Q: What is the target?

A: It is a phage head-tail adaptor protein from Moraxellaceae, possibly a single domain of it. The binder is a 69-residue minibinder.

Q: These are the starting sequences.

Target: MARLSRNQLKTPIEILRSIATTNDYGEPVDGEPSVVSTVFCEWLPISANAAITGKVQGVNITAKLYVDIETDIQSTDKIRLIETNQTYTVASVMPVPADKKIMVLCEQK

Binder: SDEILFERANRIFNRAKEYQREGKSADAIPLYIFATFRYLQLILDGSPNAAEIRRNLAEIRRHLKELLQ

Folding the sequences together gives this model.
């Protein structure tokens, strides 16, 4: 049961996932990303602490969001913000079971 | 600014139309509803794009009627 209600729908995003395919030489390559799901998320300003933590780990965190705990999202996925058509790479997926949410940190390509 | 918010609402509207064309009603309907609220807020705020917004809202109403049958 999702903790976020539809009455709190704030920001529509698409979750994108690549499935490995085989090129003409039989080598595995990532296929074209496809939309796994469209969900509404709580899109939040990135804090200075999150930006600093990301830079220490060699990533440039530019977005933070929460989705429902049941959301099918993986650290290898991308996020597309429908309103801007901008794509972000997922850098961190951190469940927060007490709040029934998943915190997702992203970097922009 | 009004133009930025109008462009963003248009992107949601256009994505909903893409989903409807692909037969993905479950994805299209919530995006049409979201775009409707964004467009209504723009009208309430006195958007200079109000005429085009009203045309887009009429189109959304027709699409939703079809999808919710």
């Amino acid at each position: 049961m999702a903790r976020l209600s539809r009455n709190q729908l704030k920001t529509p995003i698409e979750i994108l996932r690549s499935i490995a395919t085989t090129n003409d030489y039989g080598e595995p390559v990532d296929g074209e990303p496809s939309v796994v799901s469209t969900v509404f998320c709580e899109w939040l300003p990135i804090s200075a602490n999150a930006a600093i933590t990301g830079k220490v780990q060699g990533v440039n965190i530019t977005a933070k969001l929460y989705v429902d705990i049941e959301t099918d999202i993986q650290s290898t996925d991308k996020i597309r913000l429908i309103e801007t058509n901008q794509t972000y790479t997922v850098a961190s997926v951190m469940p927060v079971p007490a709040d029934k949410k998943i915190m997702v940190l992203c970097e922009q390509k | 600014s009004d133009e930025i918010l109008f462009e963003r609402a248009n992107r949601i509207f256009n994505r909903a139309k893409e989903y409807q064309r692909e037969g993905k009603s479950a994805d299209a309907i919530p995006l049409y509803i979201f775009a409707t609220f964004r467009y209504l807020q723009l009208i309430l705020d006195g958007s200079p794009n109000a005429a085009e917004i009203r045309r887009n809202l009429a189109e959304i109403r027709r699409h939703l009627k079809e999808l919710l049958q």

Where does the binder sit?

A: Its first two helices lie against the target's strand residues Pro12, Glu14, Thr38, Phe40, Arg80 and Asn85 and loop residues Ile82, Glu83 and Thr84, with Leu9, Lys10 and Val35 nearby. All structures and binding changes here are computer predictions, not laboratory measurements. Each variant is compared with the template, the best design so far.

Q: What does Arg21→Gln do in the binder?

A: The modelled interaction is essentially unchanged. Neither side chain at this helix 1 position keeps contact with the target, so the charge appears dispensable. The template keeps Arg21.

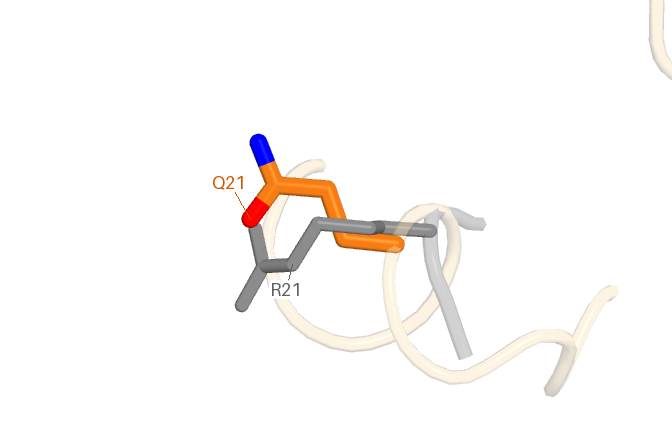
Arg21→Gln, with the old side chain gray and the new one orange; target residues, blue in these close-ups, are too distant to appear here. Dashes in these pictures mark polar contacts in a single prediction; the text follows the consensus of the predictions, so the two can differ.

Q: And Phe34→Asn?

A: It is expected to hurt badly. From helix 2, Phe34 rests against the target's Pro12, Phe40 and Glu83. With asparagine, the binder cannot be placed reliably. A small polar group is probably a poor substitute for a ring covering nonpolar surface, and Phe34 stays.

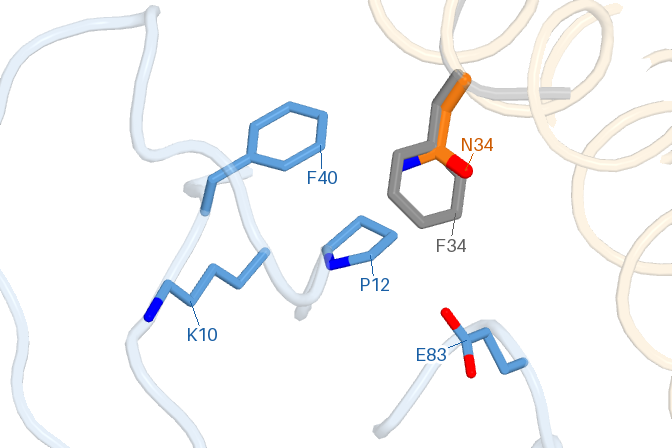
Phe34→Asn laid onto the template's pose, with target Lys10, Pro12, Phe40 and Glu83.

Q: How does Asn10→Thr fare?

A: The modelled interaction gets stronger, and this variant becomes the template. Neither residue at this helix 1 position has a lasting target contact. Elsewhere, binder Arg8 gains contact with target Thr84, while binder Phe34 loses touch with Glu83. The effect may be indirect, as these contacts do not clearly explain it.

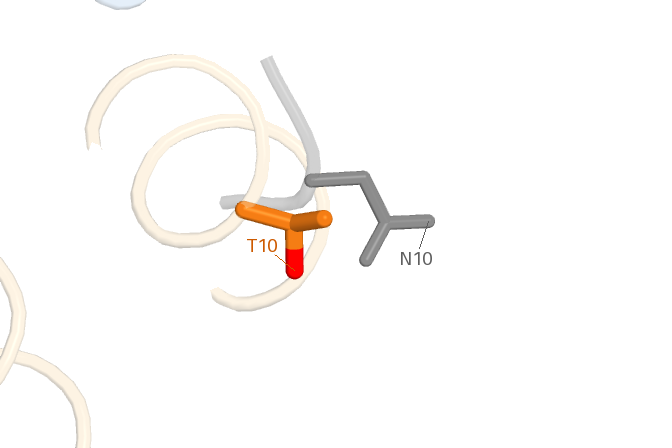
Asn10→Thr, with no target residue close enough to draw.

Q: What about Tyr19→His?

A: This is expected to hurt, so Tyr19 stays. The tyrosine, on helix 1, hydrogen-bonds to target Glu14 and Thr38. Histidine keeps only the Glu14 bond, perhaps because it is shorter. Binder Asp27 picks up hydrogen bonds to Thr38, but binder Arg8 loses contact with Thr84, and Arg11 no longer nestles against Glu83.

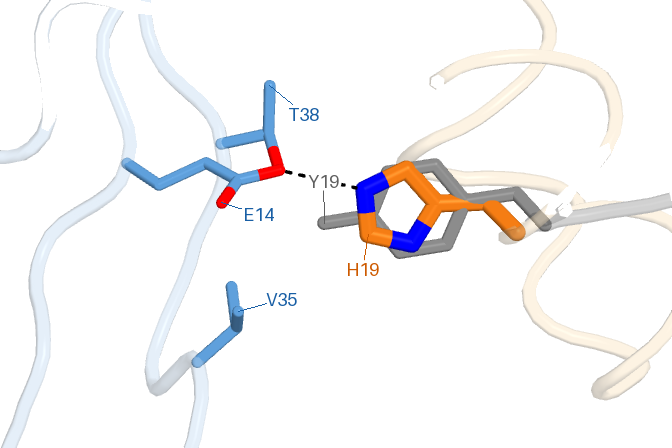
Tyr19→His beside target Glu14, Val35 and Thr38.

Q: What happens with Phe34→Thr?

A: The modelled interaction gets far weaker, and the mutation is dropped. In this template the ring covers target Pro12 and Phe40; with threonine, no dependable binding arrangement emerges. Threonine has a methyl group but, like asparagine, is probably too small and polar for this patch.

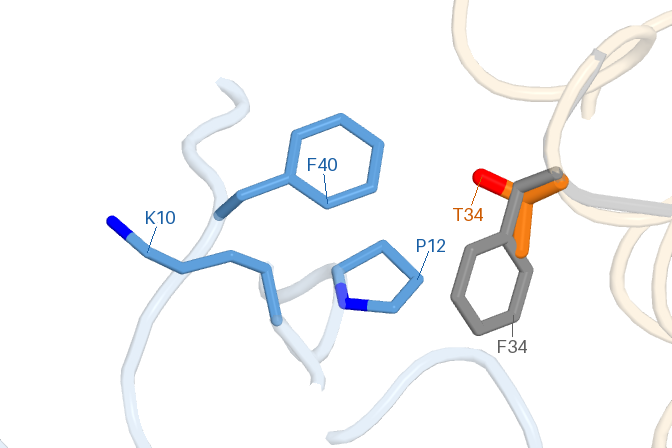
Phe34→Thr laid onto the template's pose, with target Lys10, Pro12 and Phe40.

Q: And Ile12→Val?

A: It is expected to help and is carried forward. In the template, Ile12 on helix 1 touches only target Glu83, whereas valine meets both Ile82 and Glu83. Binder Phe34 also regains its Glu83 contact. Trimming one carbon may let the helices settle more closely against this loop.

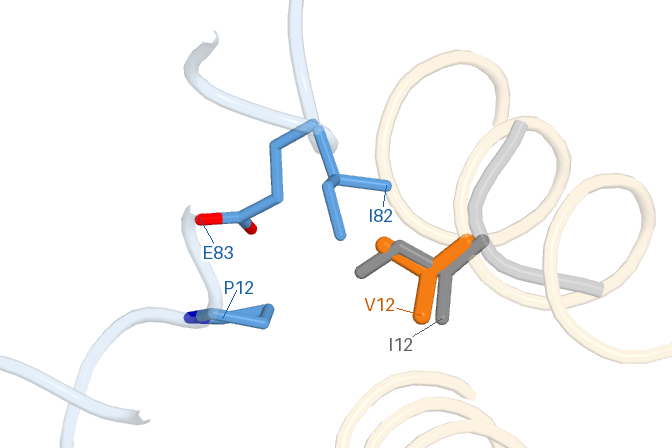
Ile12→Val near target Pro12, Ile82 and Glu83.

Q: What comes of Asp27→Thr?

A: The modelled interaction strengthens, making this the new template. Asp27, on helix 2, only grazes target Thr38, while threonine sits against it. Binder Leu31 also gains contact with target Phe40. An uncharged, partly nonpolar side chain plausibly suits this spot better than a carboxylate, which is costly to shield from water.

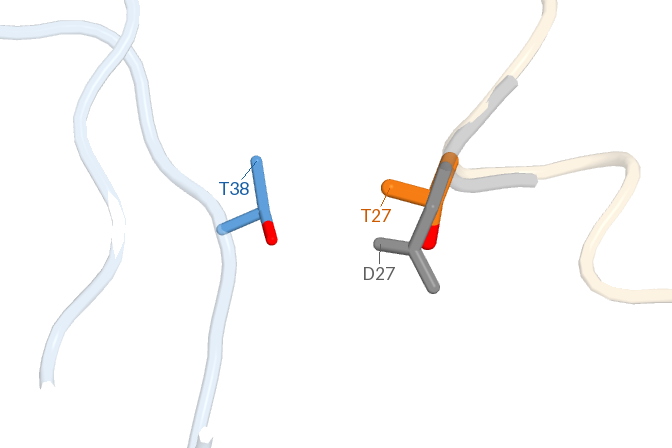
Asp27→Thr next to target Thr38.

Q: How about Phe37→Lys?

A: Predicted binding is about the same, and the template is kept. Phe37, on helix 2, leans on target Leu9, and lysine makes no lasting contact in its place. That hydrophobic contact seems to contribute little.

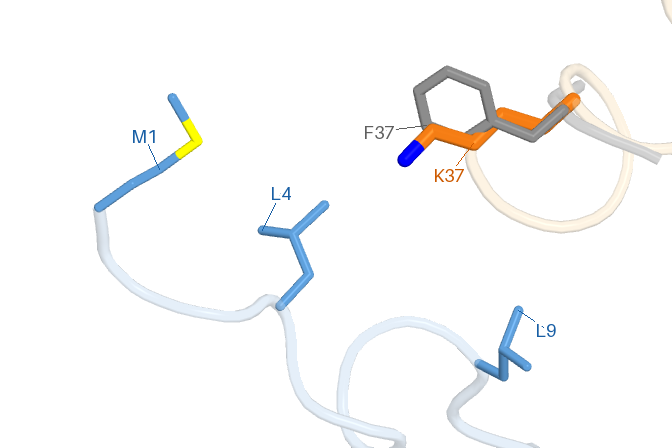
Phe37→Lys with target Met1, Leu4 and Leu9.

Q: What does Ile4→Met do?

A: It is expected to make little difference and is not adopted. Neither residue, early in helix 1, engages the target. Binder Arg8 forms a salt bridge with target Glu83 in this variant, without an evident net benefit.

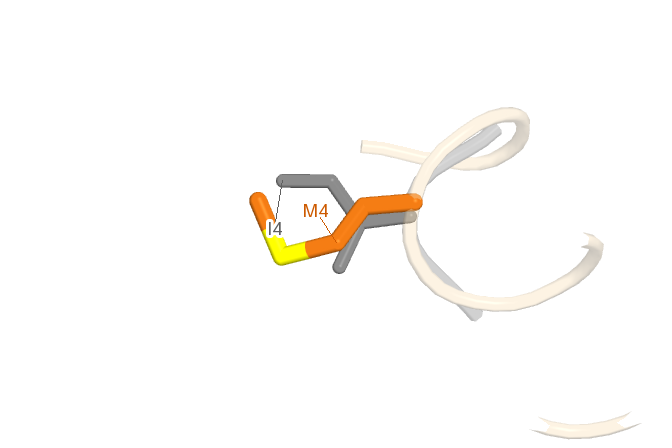
Ile4→Met, with no target residue near enough to show.

Q: And Ile43→Leu?

A: The modelled interaction holds level, so Ile43 remains. The mutation exchanges similar hydrophobic side chains on helix 2, and neither has a persistent target contact.

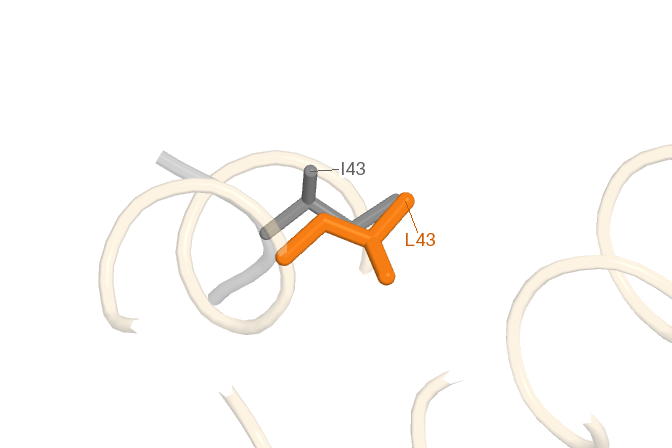
Ile43→Leu, with no target residue within drawing range.

Q: What about Asn49→Arg?

A: No real change is predicted, and the template stands. This binder loop position stays clear of the target with either residue, so the added positive charge finds no steady partner there.

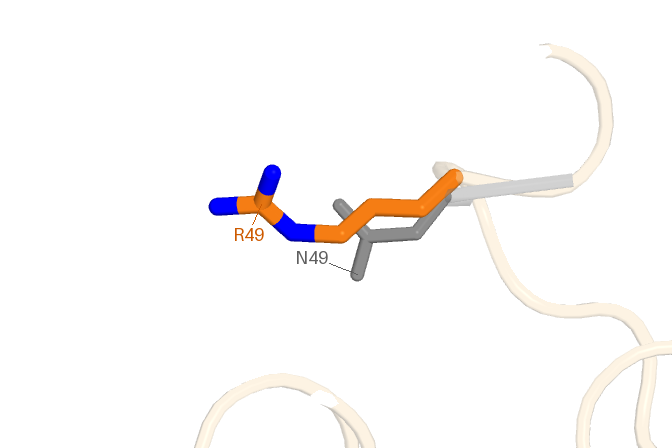
Asn49→Arg, with no target residue close enough to appear.

Q: How does Arg38→Trp fare?

A: It is expected to hurt a great deal and is discarded. Arg38, on helix 2, forms a salt bridge with target Glu83. Tryptophan gives that up and lies against target Leu4 and Leu9, while binder Arg8 ends up near the similarly charged target Arg6. The new hydrophobic contacts apparently cannot offset the lost charge pair and possible repulsion.

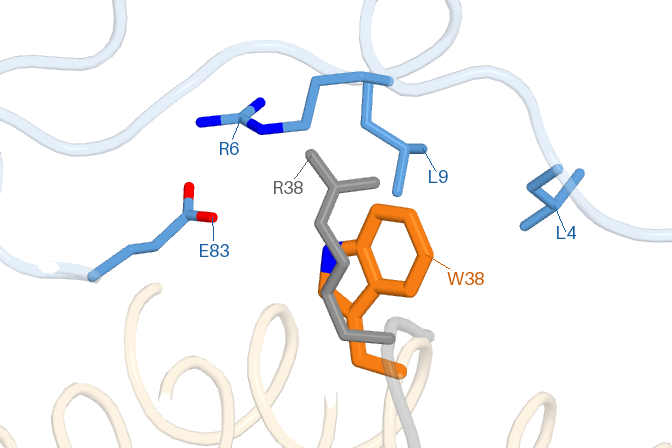
Arg38→Trp among target Leu4, Arg6, Leu9 and Glu83.

Q: And Glu3→Arg?

A: The modelled interaction is much as before, and Glu3 is retained. Neither side chain at the start of helix 1 keeps contact with the target, which probably explains why reversing the charge matters so little.

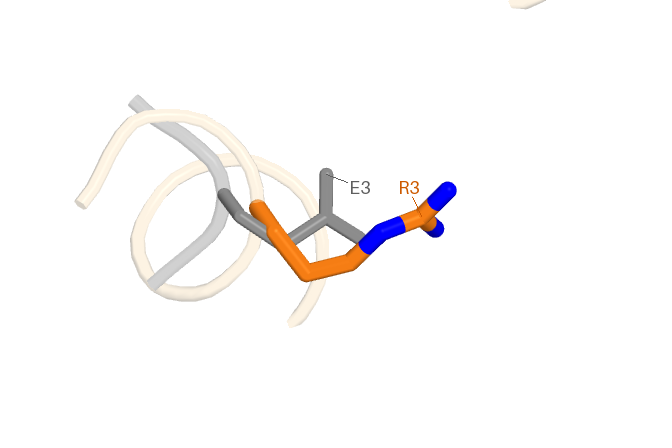
Glu3→Arg, with no target residue near enough to draw.

Q: What happens with Tyr19→Ser?

A: The modelled interaction weakens sharply, so the template keeps tyrosine. Both hydrogen bonds, to target Glu14 and Thr38, disappear, and binder Arg11 no longer rests against Glu83. Serine has a hydroxyl too, but presumably cannot reach. That fits the milder predicted loss with histidine, which still reaches Glu14.

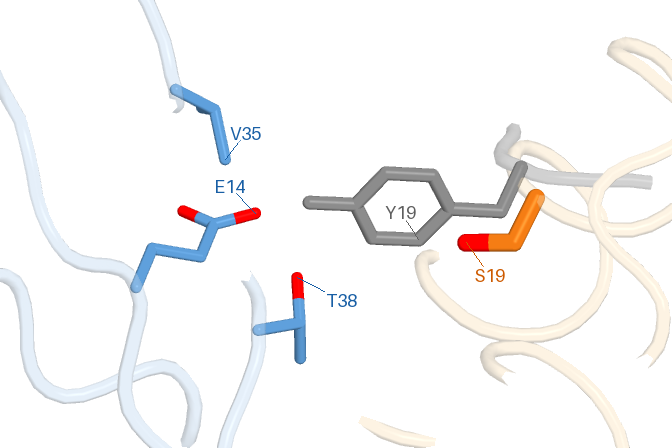
Tyr19→Ser with target Glu14, Val35 and Thr38.

Q: What about Arg8→Leu?

A: A large loss is predicted, and Arg8 stays. On helix 1, both side chains lie against target Glu83 and Thr84. Binder Arg11 trades its snug contact with Thr84 for a hydrogen bond to that residue's backbone. These small changes do not explain the drop. Arginine's positive charge near Glu83 may matter even without a steady salt bridge.

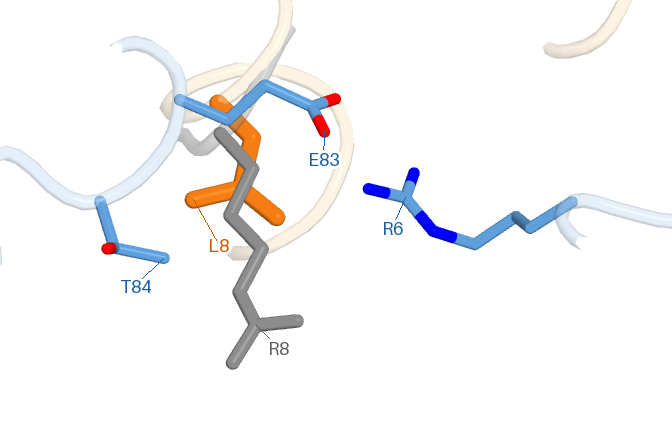
Arg8→Leu near target Arg6, Glu83 and Thr84.

Q: And Phe34→Asn, on the present template?

A: Again it is expected to hurt severely, and it is not kept. Asparagine holds none of the ring's contacts with target Pro12, Phe40 and Glu83, and the binder shifts position. Binder Arg11 loses its hydrogen bond to the Glu83 backbone, Val12 leaves Ile82, and Leu31 leaves Phe40. The ring seems to anchor the surrounding interface, even with the adopted mutations in place.

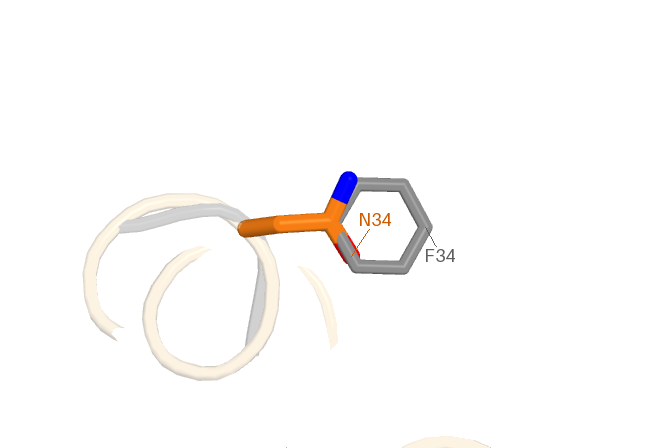
Phe34→Asn with the old binder laid onto the new pose, and no target residue close enough to draw.

Q: Which design is best overall?

A: The one carrying Asn10→Thr/Ile12→Val/Asp27→Thr. Its modelled interaction is far stronger than the starting design's, and its interface is predicted with confidence.

Final binder: SDEILFERATRVFNRAKEYQREGKSATAIPLYIFATFRYLQLILDGSPNAAEIRRNLAEIRRHLKELLQ

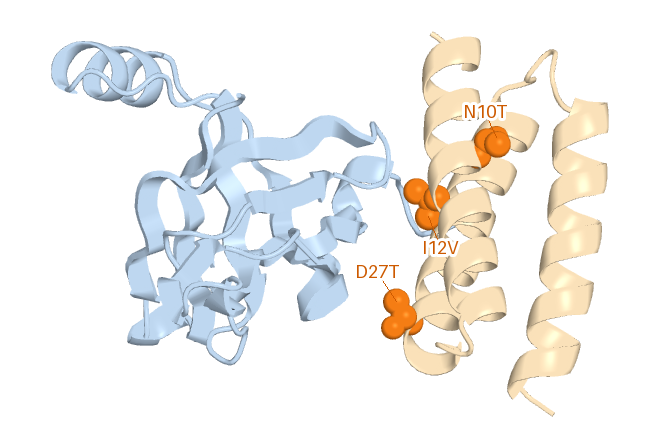
The whole final complex, with the target pale blue, the binder pale orange and the side chains that differ from the start as orange spheres.

Q: What does this target want from a binder?

A: The predictions favor a hydrophobic center with polar partners around it. A large nonpolar side chain, here binder Phe34, should cover target Pro12 and Phe40. Binder Pro30 and Leu31 flank it, though neither is varied.

Around target Glu83, the predictions favor positive side chains: binder Arg38 for the salt bridge and Arg8 alongside. Position 19 appears to need a long hydrogen-bonding residue, with tyrosine spanning target Glu14 and Thr38. Binder Arg11 bonds to the Glu83 backbone and Arg15 pairs with Glu14, despite lying near target Arg80, but their importance is untested.

Compact side chains are favored at two other binder positions: valine at 12, against target Ile82 and Glu83, and threonine at 27, against Thr38. Threonine at 10 is also expected to help, probably indirectly. Binder positions 3, 4, 21, 37, 43 and 49 tolerate the substitutions tried, without predicted gain.

The predictions argue against small polar residues at 34, shorter side chains at 19, and trading Arg8 or Arg38 for hydrophobic bulk.